Editing a Minibinder Against a Globin

A tyrosine, with a broad ring for packing and a hydroxyl for hydrogen bonding, stands out at the site considered here. It belongs to the target, a globin, and the binder is an 87-residue miniprotein.

Target sequence: MSSETVTLYEAIGGDATVRALTRRFYELMDTLPEAARCRAIHPADLSGSEAKFYDYLTGYLGGPPVYVEKHGHPMLRRRHFVAPIGPAERDEWLLCFRRAMDETIENAKLREIIWAPVERLAFHMQNQEADNP

Starting binder: SEVSPEEVIEYMKENGLIGYDQVIAFYDDIIEAYKNDKGDVLVVFKVDEDMYMLVFYVKGIPTIYIVKAEKLKETVKEKLEEMEESQ

Structure prediction before any mutation:
């Protein structure tokens, strides 16, 4: 029996990689002058945001479904993205994510697999109108 | 049953499925897509000559698989069987 089929989560290094990625992402957001506008729309304490993003990414990449178990299915319950995110905040968010990903995931093809949908999601969030909550 | 890429995209969009952004980002690379009456979804993407990606959504849980070309047919069959058994 061959183990040639793996989840994306396993392929990038599993829990250790996702923790390193999410940790680094928020470290960059907290410290980079180039991310100051993105930083400003986040709470003063980033630990809650980090925990939620870690849970979300874990499920997104094919790991244990921690986010859905804790918070419910985010896309099935609501169709709006509630964030006053402008182009500057989006670009700075993506900058932080790109750098964190480049530092924590060695495989360039796997980085592209992760990056393209994340980039698209960020653009859709910026362009989406609020729906009935 | 097998569906068009357009049909699976509309279904995932209408239902807000987590895998939607992955499907949209790689739309031109979709080679097969499946949906059943329970709302389970399997979408197969060619990443390169030896690597495929499967977005598999069963029982409200999305999973993304990386599959070698030589195992693609076998893996797709296995996932379709899981969709039939996900009751």
């Amino acid at each position: 029996m061959s183990s040639e089929t793996v989840t994306l989560y396993e392929a990038i290094g599993g829990d250790a990689t996702v923790r390193a990625l999410t940790r680094r992402f928020y470290e960059l957001m907290d410290t980079l002058p180039e991310a100051a506008r993105c930083r400003a729309i986040h709470p003063a304490d980033l630990s809650g945001s980090e925990a939620k993003f870690y849970d979300y990414l874990t499920g997104y990449l094919g790991g244990p479904p921690v986010y859905v178990e804790k918070h419910g299915h985010p896309m099935l319950r609501r169709r709006h993205f509630v964030a006053p995110i402008g182009p500057a905040e989006r670009d700075e968010w993506l900058l932080c994510f790109r750098r964190a990903m480049d530092e924590t995931i060695e495989n360039a093809k796997l980085r592209e697999i992760i990056w393209a949908p994340v980039e698209r999601l960020a653009f859709h969030m910026q362009n989406q109108e609020a729906d009935n909550p | 049953s097998e569906v068009s890429p357009e049909e699976v995209i509309e279904y995932m969009k209408e239902n807000g499925l987590i895998g939607y952004d992955q499907v949209i980002a790689f739309y031109d690379d979709i080679i097969e897509a499946y949906k059943n009456d329970k709302g389970d979804v399997l979408v197969v993407f060619k990443v390169d000559e030896d690597m495929y990606m499967l977005v598999f959504y069963v029982k409200g849980i999305p999973t993304i698989y990386i599959v070698k070309a030589e195992k693609l047919k076998e893996t797709v069959k296995e996932k379709l069987e899981e969709m039939e058994e996900s009751q």

All structures and changes in binding are computed, and none is confirmed by measurement. Each round edits the parent sequence, meaning the best binder so far.

Round 1. L17F enlarges a binder loop leucine whose contacts are unknown, since the starting design has no reliable placement on the target. Looking at L17F, the predicted binding verdict is unfavorable. The variant cannot be placed either, so no contact explains the result, and the edit is dropped.

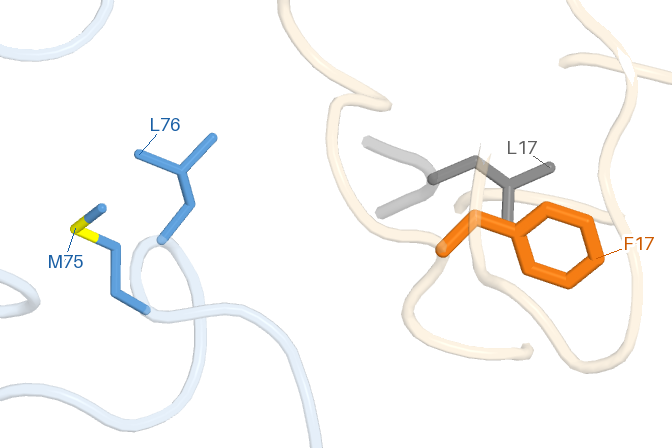
L17F is shown near target M75 and L76, with the old side chain gray, the new one orange and target residues blue. Here and below, any dashes link polar atoms that lie close in one sampled model; a bond that most other predictions lack is treated as absent in the text.

Round 2. Y65H puts a smaller, more polar ring in the binder's fourth strand, where the tyrosine's partners are also unknown. Bottom line on Y65H: poorer predicted binding. The pose remains too uncertain to suggest a cause, and the parent sequence stands.

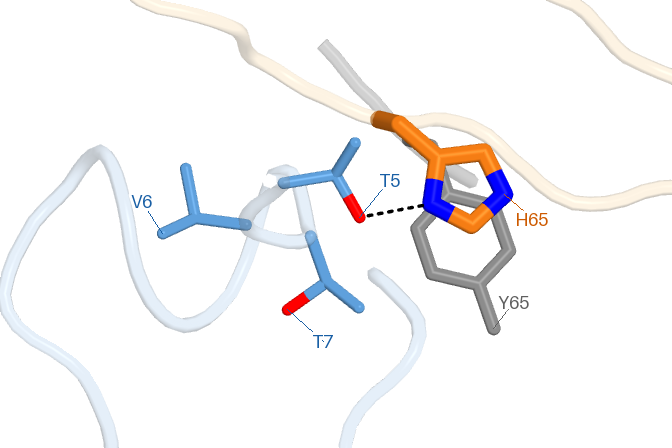
Y65H is shown with target T5, V6 and T7.

Round 3. Y65D makes the same position acidic, while K68L removes a positive charge from the following loop; neither old residue has assignable contacts. Should the binder carry both, its affinity is expected to fall. There is still no dependable structure to interpret, and both are discarded.

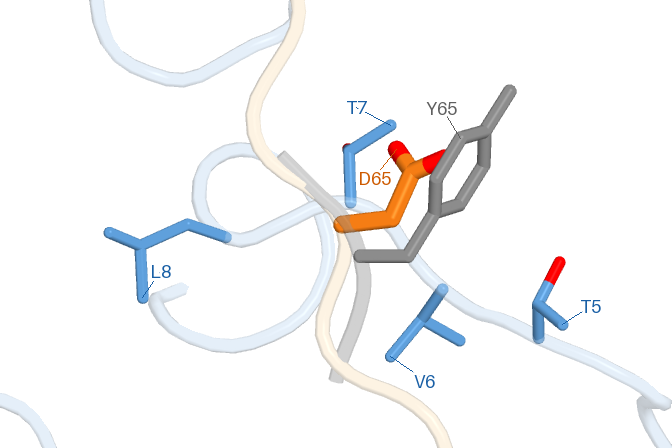
Y65D appears beside target T5, V6, T7 and L8.

Round 4. D21H replaces an aspartate with no known partners in the binder's second helix. Looking at D21H, the computed verdict is favorable. The binder now takes a credible pose, with H21 against target L121. A largely neutral ring probably suits this nonpolar neighbor better than a carboxylate does. D21H enters the parent sequence.

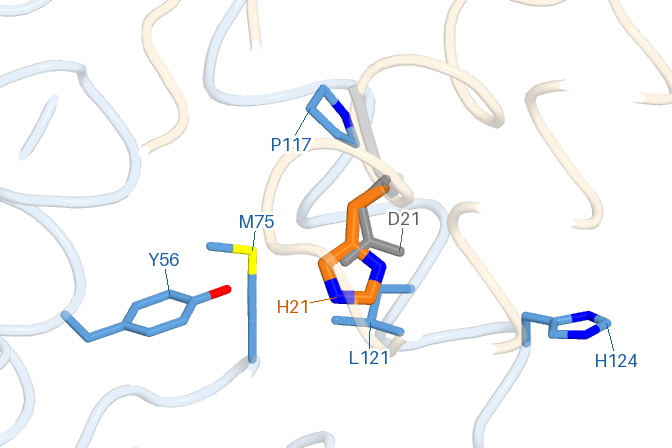
D21H is shown among target Y56, M75, P117, L121 and H124.

Round 5. Y65L replaces a tyrosine resting on target T5 and T7, and K71A shortens a third-helix lysine that grazes target S3. Bottom line on the pair: improved predicted binding. L65 keeps the T7 contact, A71 brushes target E4 and T5, and binder M51 gains target L110. Smaller side chains may help the binder settle against the target's N-terminal segment, though neither edit can be credited alone. Both are kept.

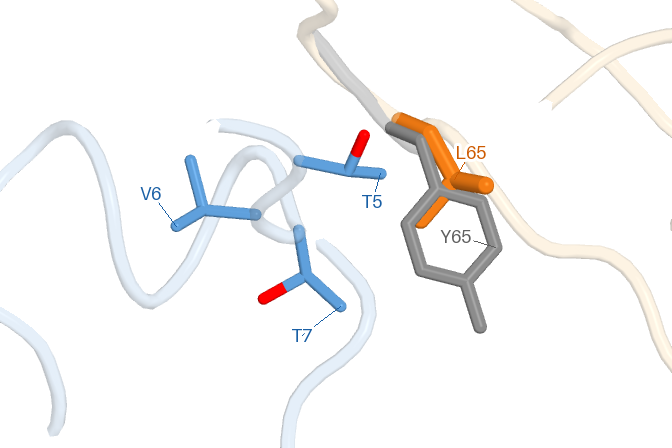
Y65L appears with target T5, V6 and T7.

Round 6. E78Y changes a third-helix glutamate that makes no lasting contact with the target. With this edit, affinity is predicted to fall. The tyrosine finds no partner either, while binder Q22 gains packing against target Y60 and loses its hydrogen bond to the target's I113 backbone. These indirect shifts offer no clear explanation. E78 stays.

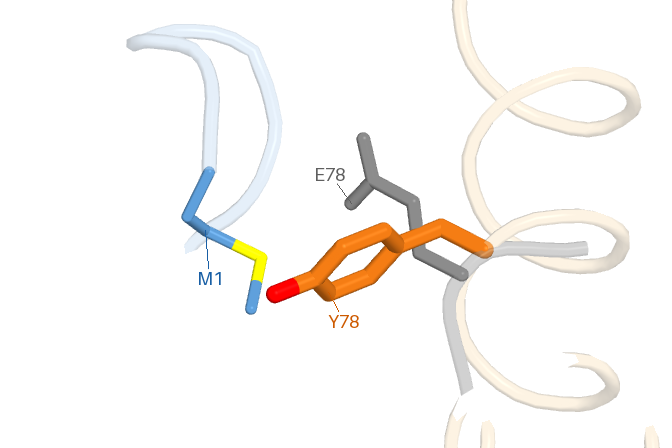
E78Y is shown with target M1.

Round 7. P62Q replaces a fourth-strand proline that does not consistently reach the target. Looking at P62Q, the modelled verdict is favorable. Q62 hydrogen-bonds to the backbone of target Y60, and binder I18 gains target Y56. Glutamine supplies hydrogen-bond donors that proline lacks, and it may also relax the strand. The edit is carried forward.

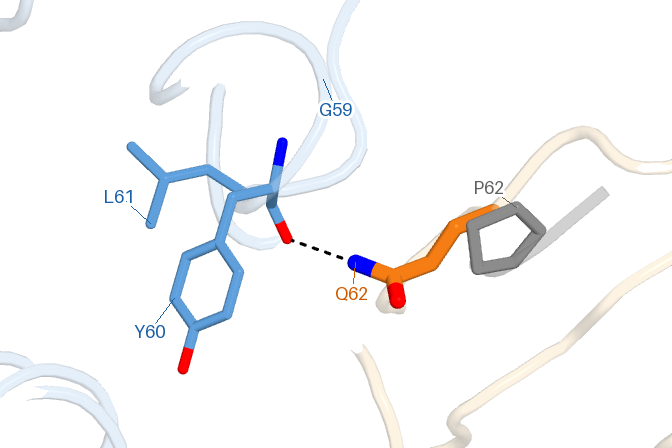
P62Q appears beside target G59, Y60 and L61.

Round 8. G16A alters a loop glycine that skims target P74, and E78V replaces the unengaged glutamate. Bottom line: predicted binding is essentially unaffected. Neither new residue holds a target contact, which may explain the indifference, although binder I18 leaves target Y56. Neither edit is retained.

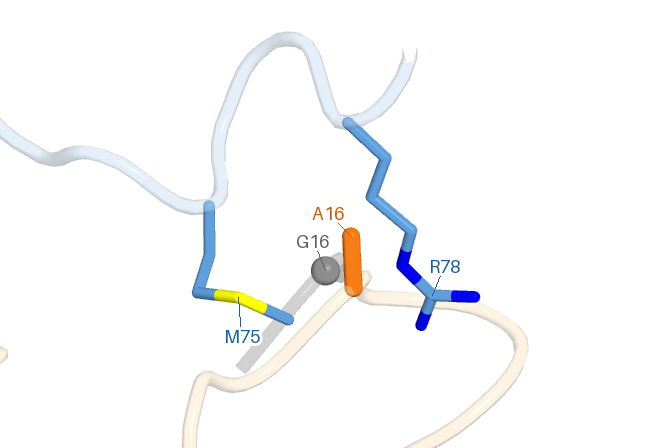
G16A is shown with target M75 and R78.

Round 9. F26H changes a second-helix phenylalanine lying against target I113 and A116. Should the binder carry F26H, its computed affinity will fall. Histidine keeps I113 but loses A116, and binder M51 parts from target K109. The smaller, polar ring probably covers this hydrophobic patch less well. F26 remains.

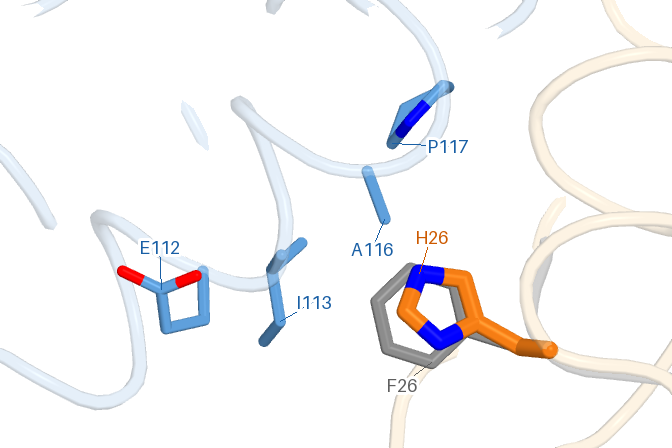
F26H appears with target E112, I113, A116 and P117.

Round 10. Q22F replaces a second-helix glutamine that hydrogen-bonds to target Y60 and the I113 backbone while resting on target P117. Looking at Q22F, the predicted verdict is neutral. F22 packs against target L8, Y60 and P117. Binder I18 gains target L121, while binder I66 and V67 lose target L110 and T5, respectively. New packing appears to offset the losses, and the parent sequence is unchanged.

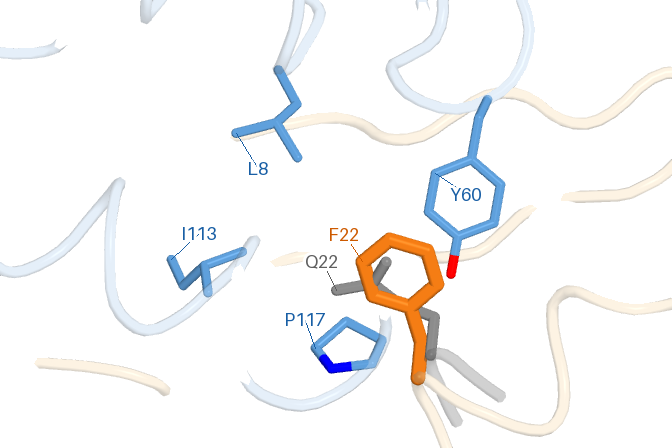
Q22F is shown among target L8, Y60, I113 and P117.

Round 11. L65M and A71M put methionines in place of a leucine against target T7 and an alanine lightly touching target E4 and T5. Bottom line: much poorer predicted binding. M65 shifts to T5, and M71 only grazes E4. Binder V67 loses T5, binder E70 loses E4, and the backbone hydrogen bond between binder K68 and target E4 disappears. Either longer side chain might disturb the pairing with the target's N-terminal strand. Both edits are rejected.

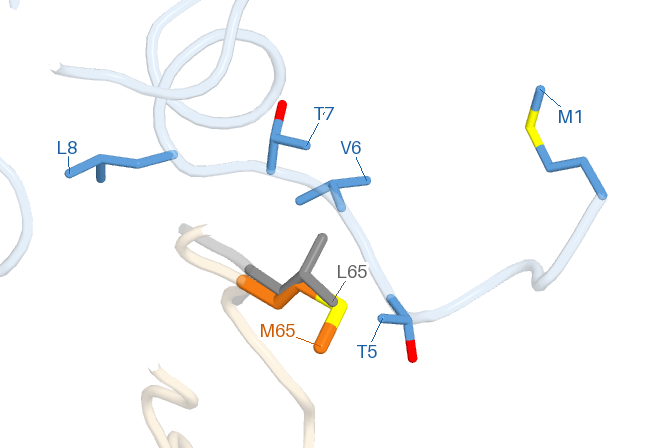
L65M appears with target M1 and T5 through L8.

Round 12. M53L changes a third-strand methionine that just reaches target I113, and K68F replaces a lysine that meets target E4 through packing and a backbone hydrogen bond. Should the binder carry both, its affinity is expected to fall sharply. L53 lies against I113 and F68 against E4, but the backbone bond is gone. Binder Q22 loses its bond to target I113, and binder V67 and T75 lose their hold on target T5. Disturbed strand pairing is a plausible cause, though the edits are not separated. Neither is kept.

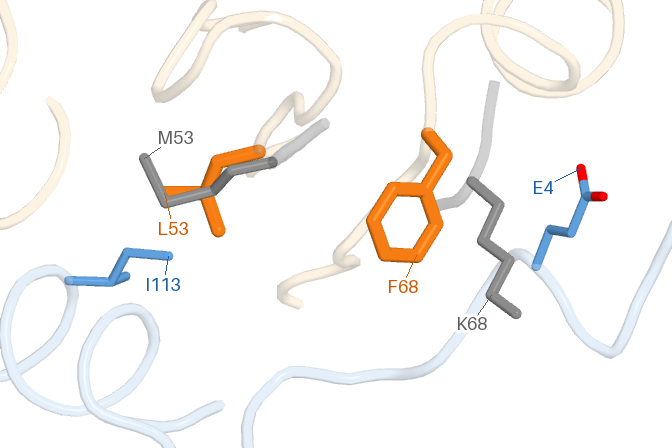
K68F and M53L are shown with target E4 and I113.

Round 13. G16I puts a branched side chain on the loop position that skims target P74. Looking at G16I, the computed verdict is neutral. I16 settles against target M75 while binder I18 loses target Y56, perhaps an even trade. The parent sequence keeps its glycine.

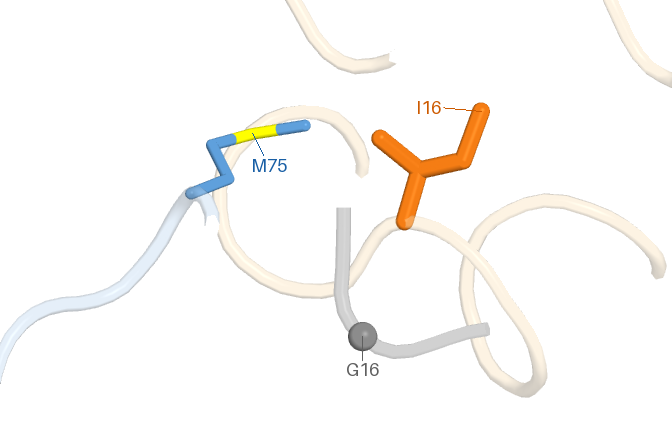
G16I is shown with target M75, with the old binder laid onto the new pose.

Round 14. G16D makes that position near target P74 acidic, and E70R reverses the charge of a third-helix glutamate pressed against the similarly charged target E4. Bottom line: improved predicted binding. R70 forms a salt bridge with E4, D16 brushes target M75, and binder I18 moves from target Y56 and Y60 to L121. Turning repulsion into attraction plausibly helps, but the share of each edit is unresolved. Both join the parent sequence.

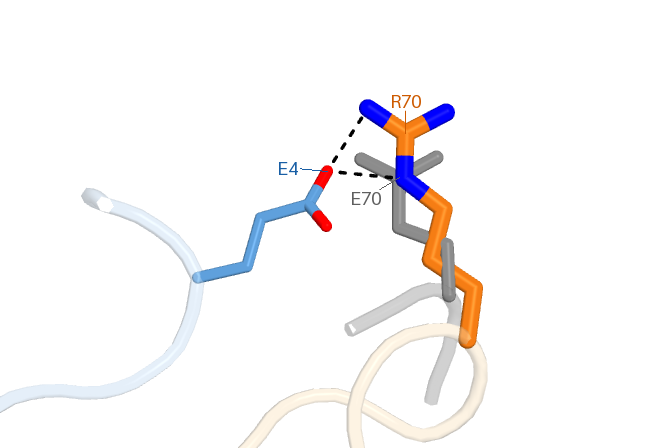
E70R appears beside target E4.

Round 15. E6K changes a first-helix glutamate with no stable target partner, and Q22M replaces the glutamine bonded to target Y60 and I113. With both edits, affinity is predicted to hold about steady. K6 stays unengaged, M22 lies against target Y60 and P117, and binder I66 loses target A11. Nonpolar packing again seems to substitute for hydrogen bonds. Neither edit is adopted.

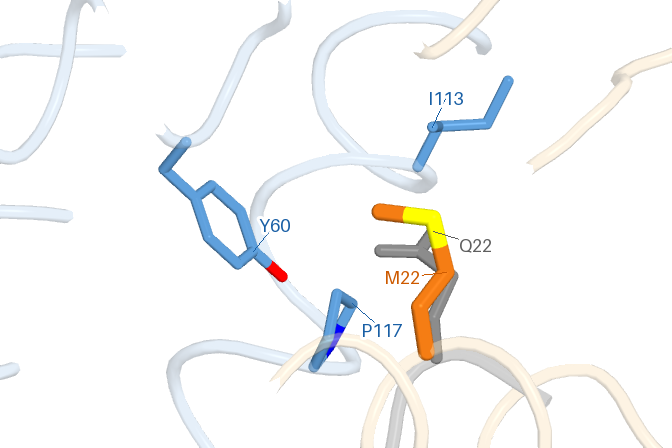
Q22M is shown with target Y60, I113 and P117.

Round 16. Q22M removes the same hydrogen-bonding glutamine, while L65Y restores tyrosine where leucine now touches target M1 and T7. Looking at this pair, the modelled verdict is neutral. M22 meets target Y60 and P117, and Y65 keeps the leucine's partners. The two residues thus appear interchangeable at binder position 65, a caution against crediting leucine alone in round 5. The parent sequence stands.

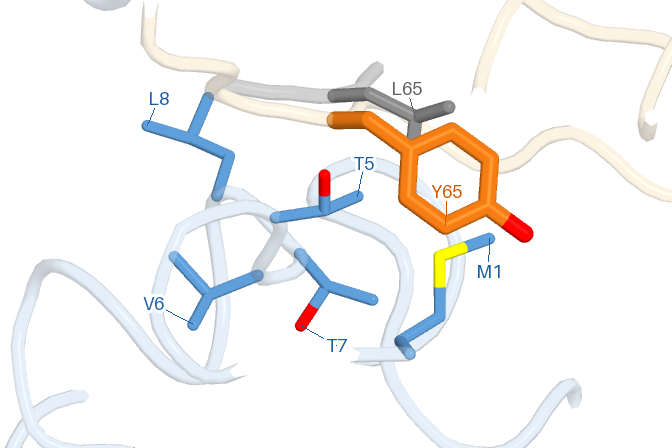
L65Y appears with target M1 and T5 through L8.

Round 17. D48I replaces a second-strand aspartate lying against target K109. Bottom line on D48I: much poorer predicted binding. Isoleucine still touches K109, and binder F26 gains target P117, but binder I18 loses target L121 and binder H21 loses its hydrogen bond and packing with target R120. Removing a negative charge beside the lysine may cost an attraction and shift the binder. D48 is retained.

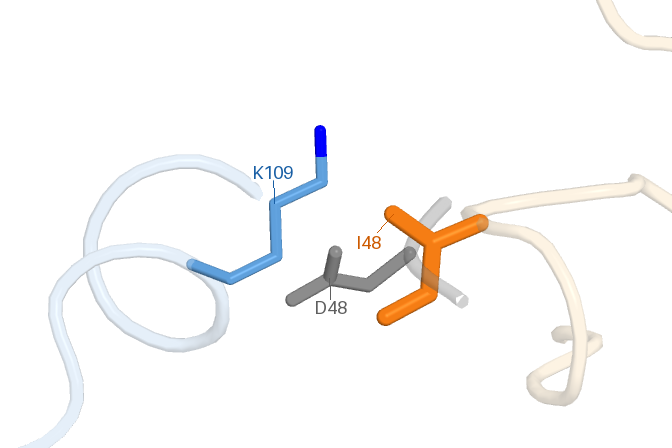
D48I is shown beside target K109.

The best design is the one from round 14, carrying G16D, D21H, P62Q, Y65L, E70R and K71A. It is predicted to bind far better than the start, with a confidently modelled interface.

Final binder: SEVSPEEVIEYMKENDLIGYHQVIAFYDDIIEAYKNDKGDVLVVFKVDEDMYMLVFYVKGIQTILIVKARALKETVKEKLEEMEESQ

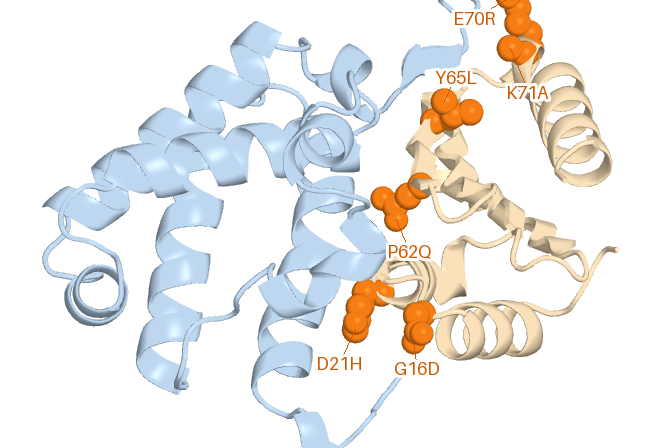
The final complex shows the target in pale blue and the binder in pale orange, with side chains that differ from the start as orange spheres.

The predictions favor a binder that pairs with the target's N-terminal strand. Binder I64, I66 and K68 make backbone hydrogen bonds to target L8, V6 and E4, respectively, and binder T75 bonds to target T5. Nearby, the favored designs have leucine or tyrosine at binder position 65, a small residue at 71 and a positive charge at 70 facing target E4, although these preferences come from paired edits.

Against the target's helices, the predictions favor binder H21 beside target R120, L121 and H124, a hydrophobic ring at 26 over target I113 and A116, glutamine at 62 for the target's Y60 backbone, and aspartate at 48 beside target K109. Binder position 22 accepts either glutamine or a sizable nonpolar residue, and 16 appears tolerant. The models argue against histidine at 26, isoleucine at 48 and tyrosine at 78, and strongly against the pairs L65M with A71M and M53L with K68F, both of which lose the backbone bond to target E4.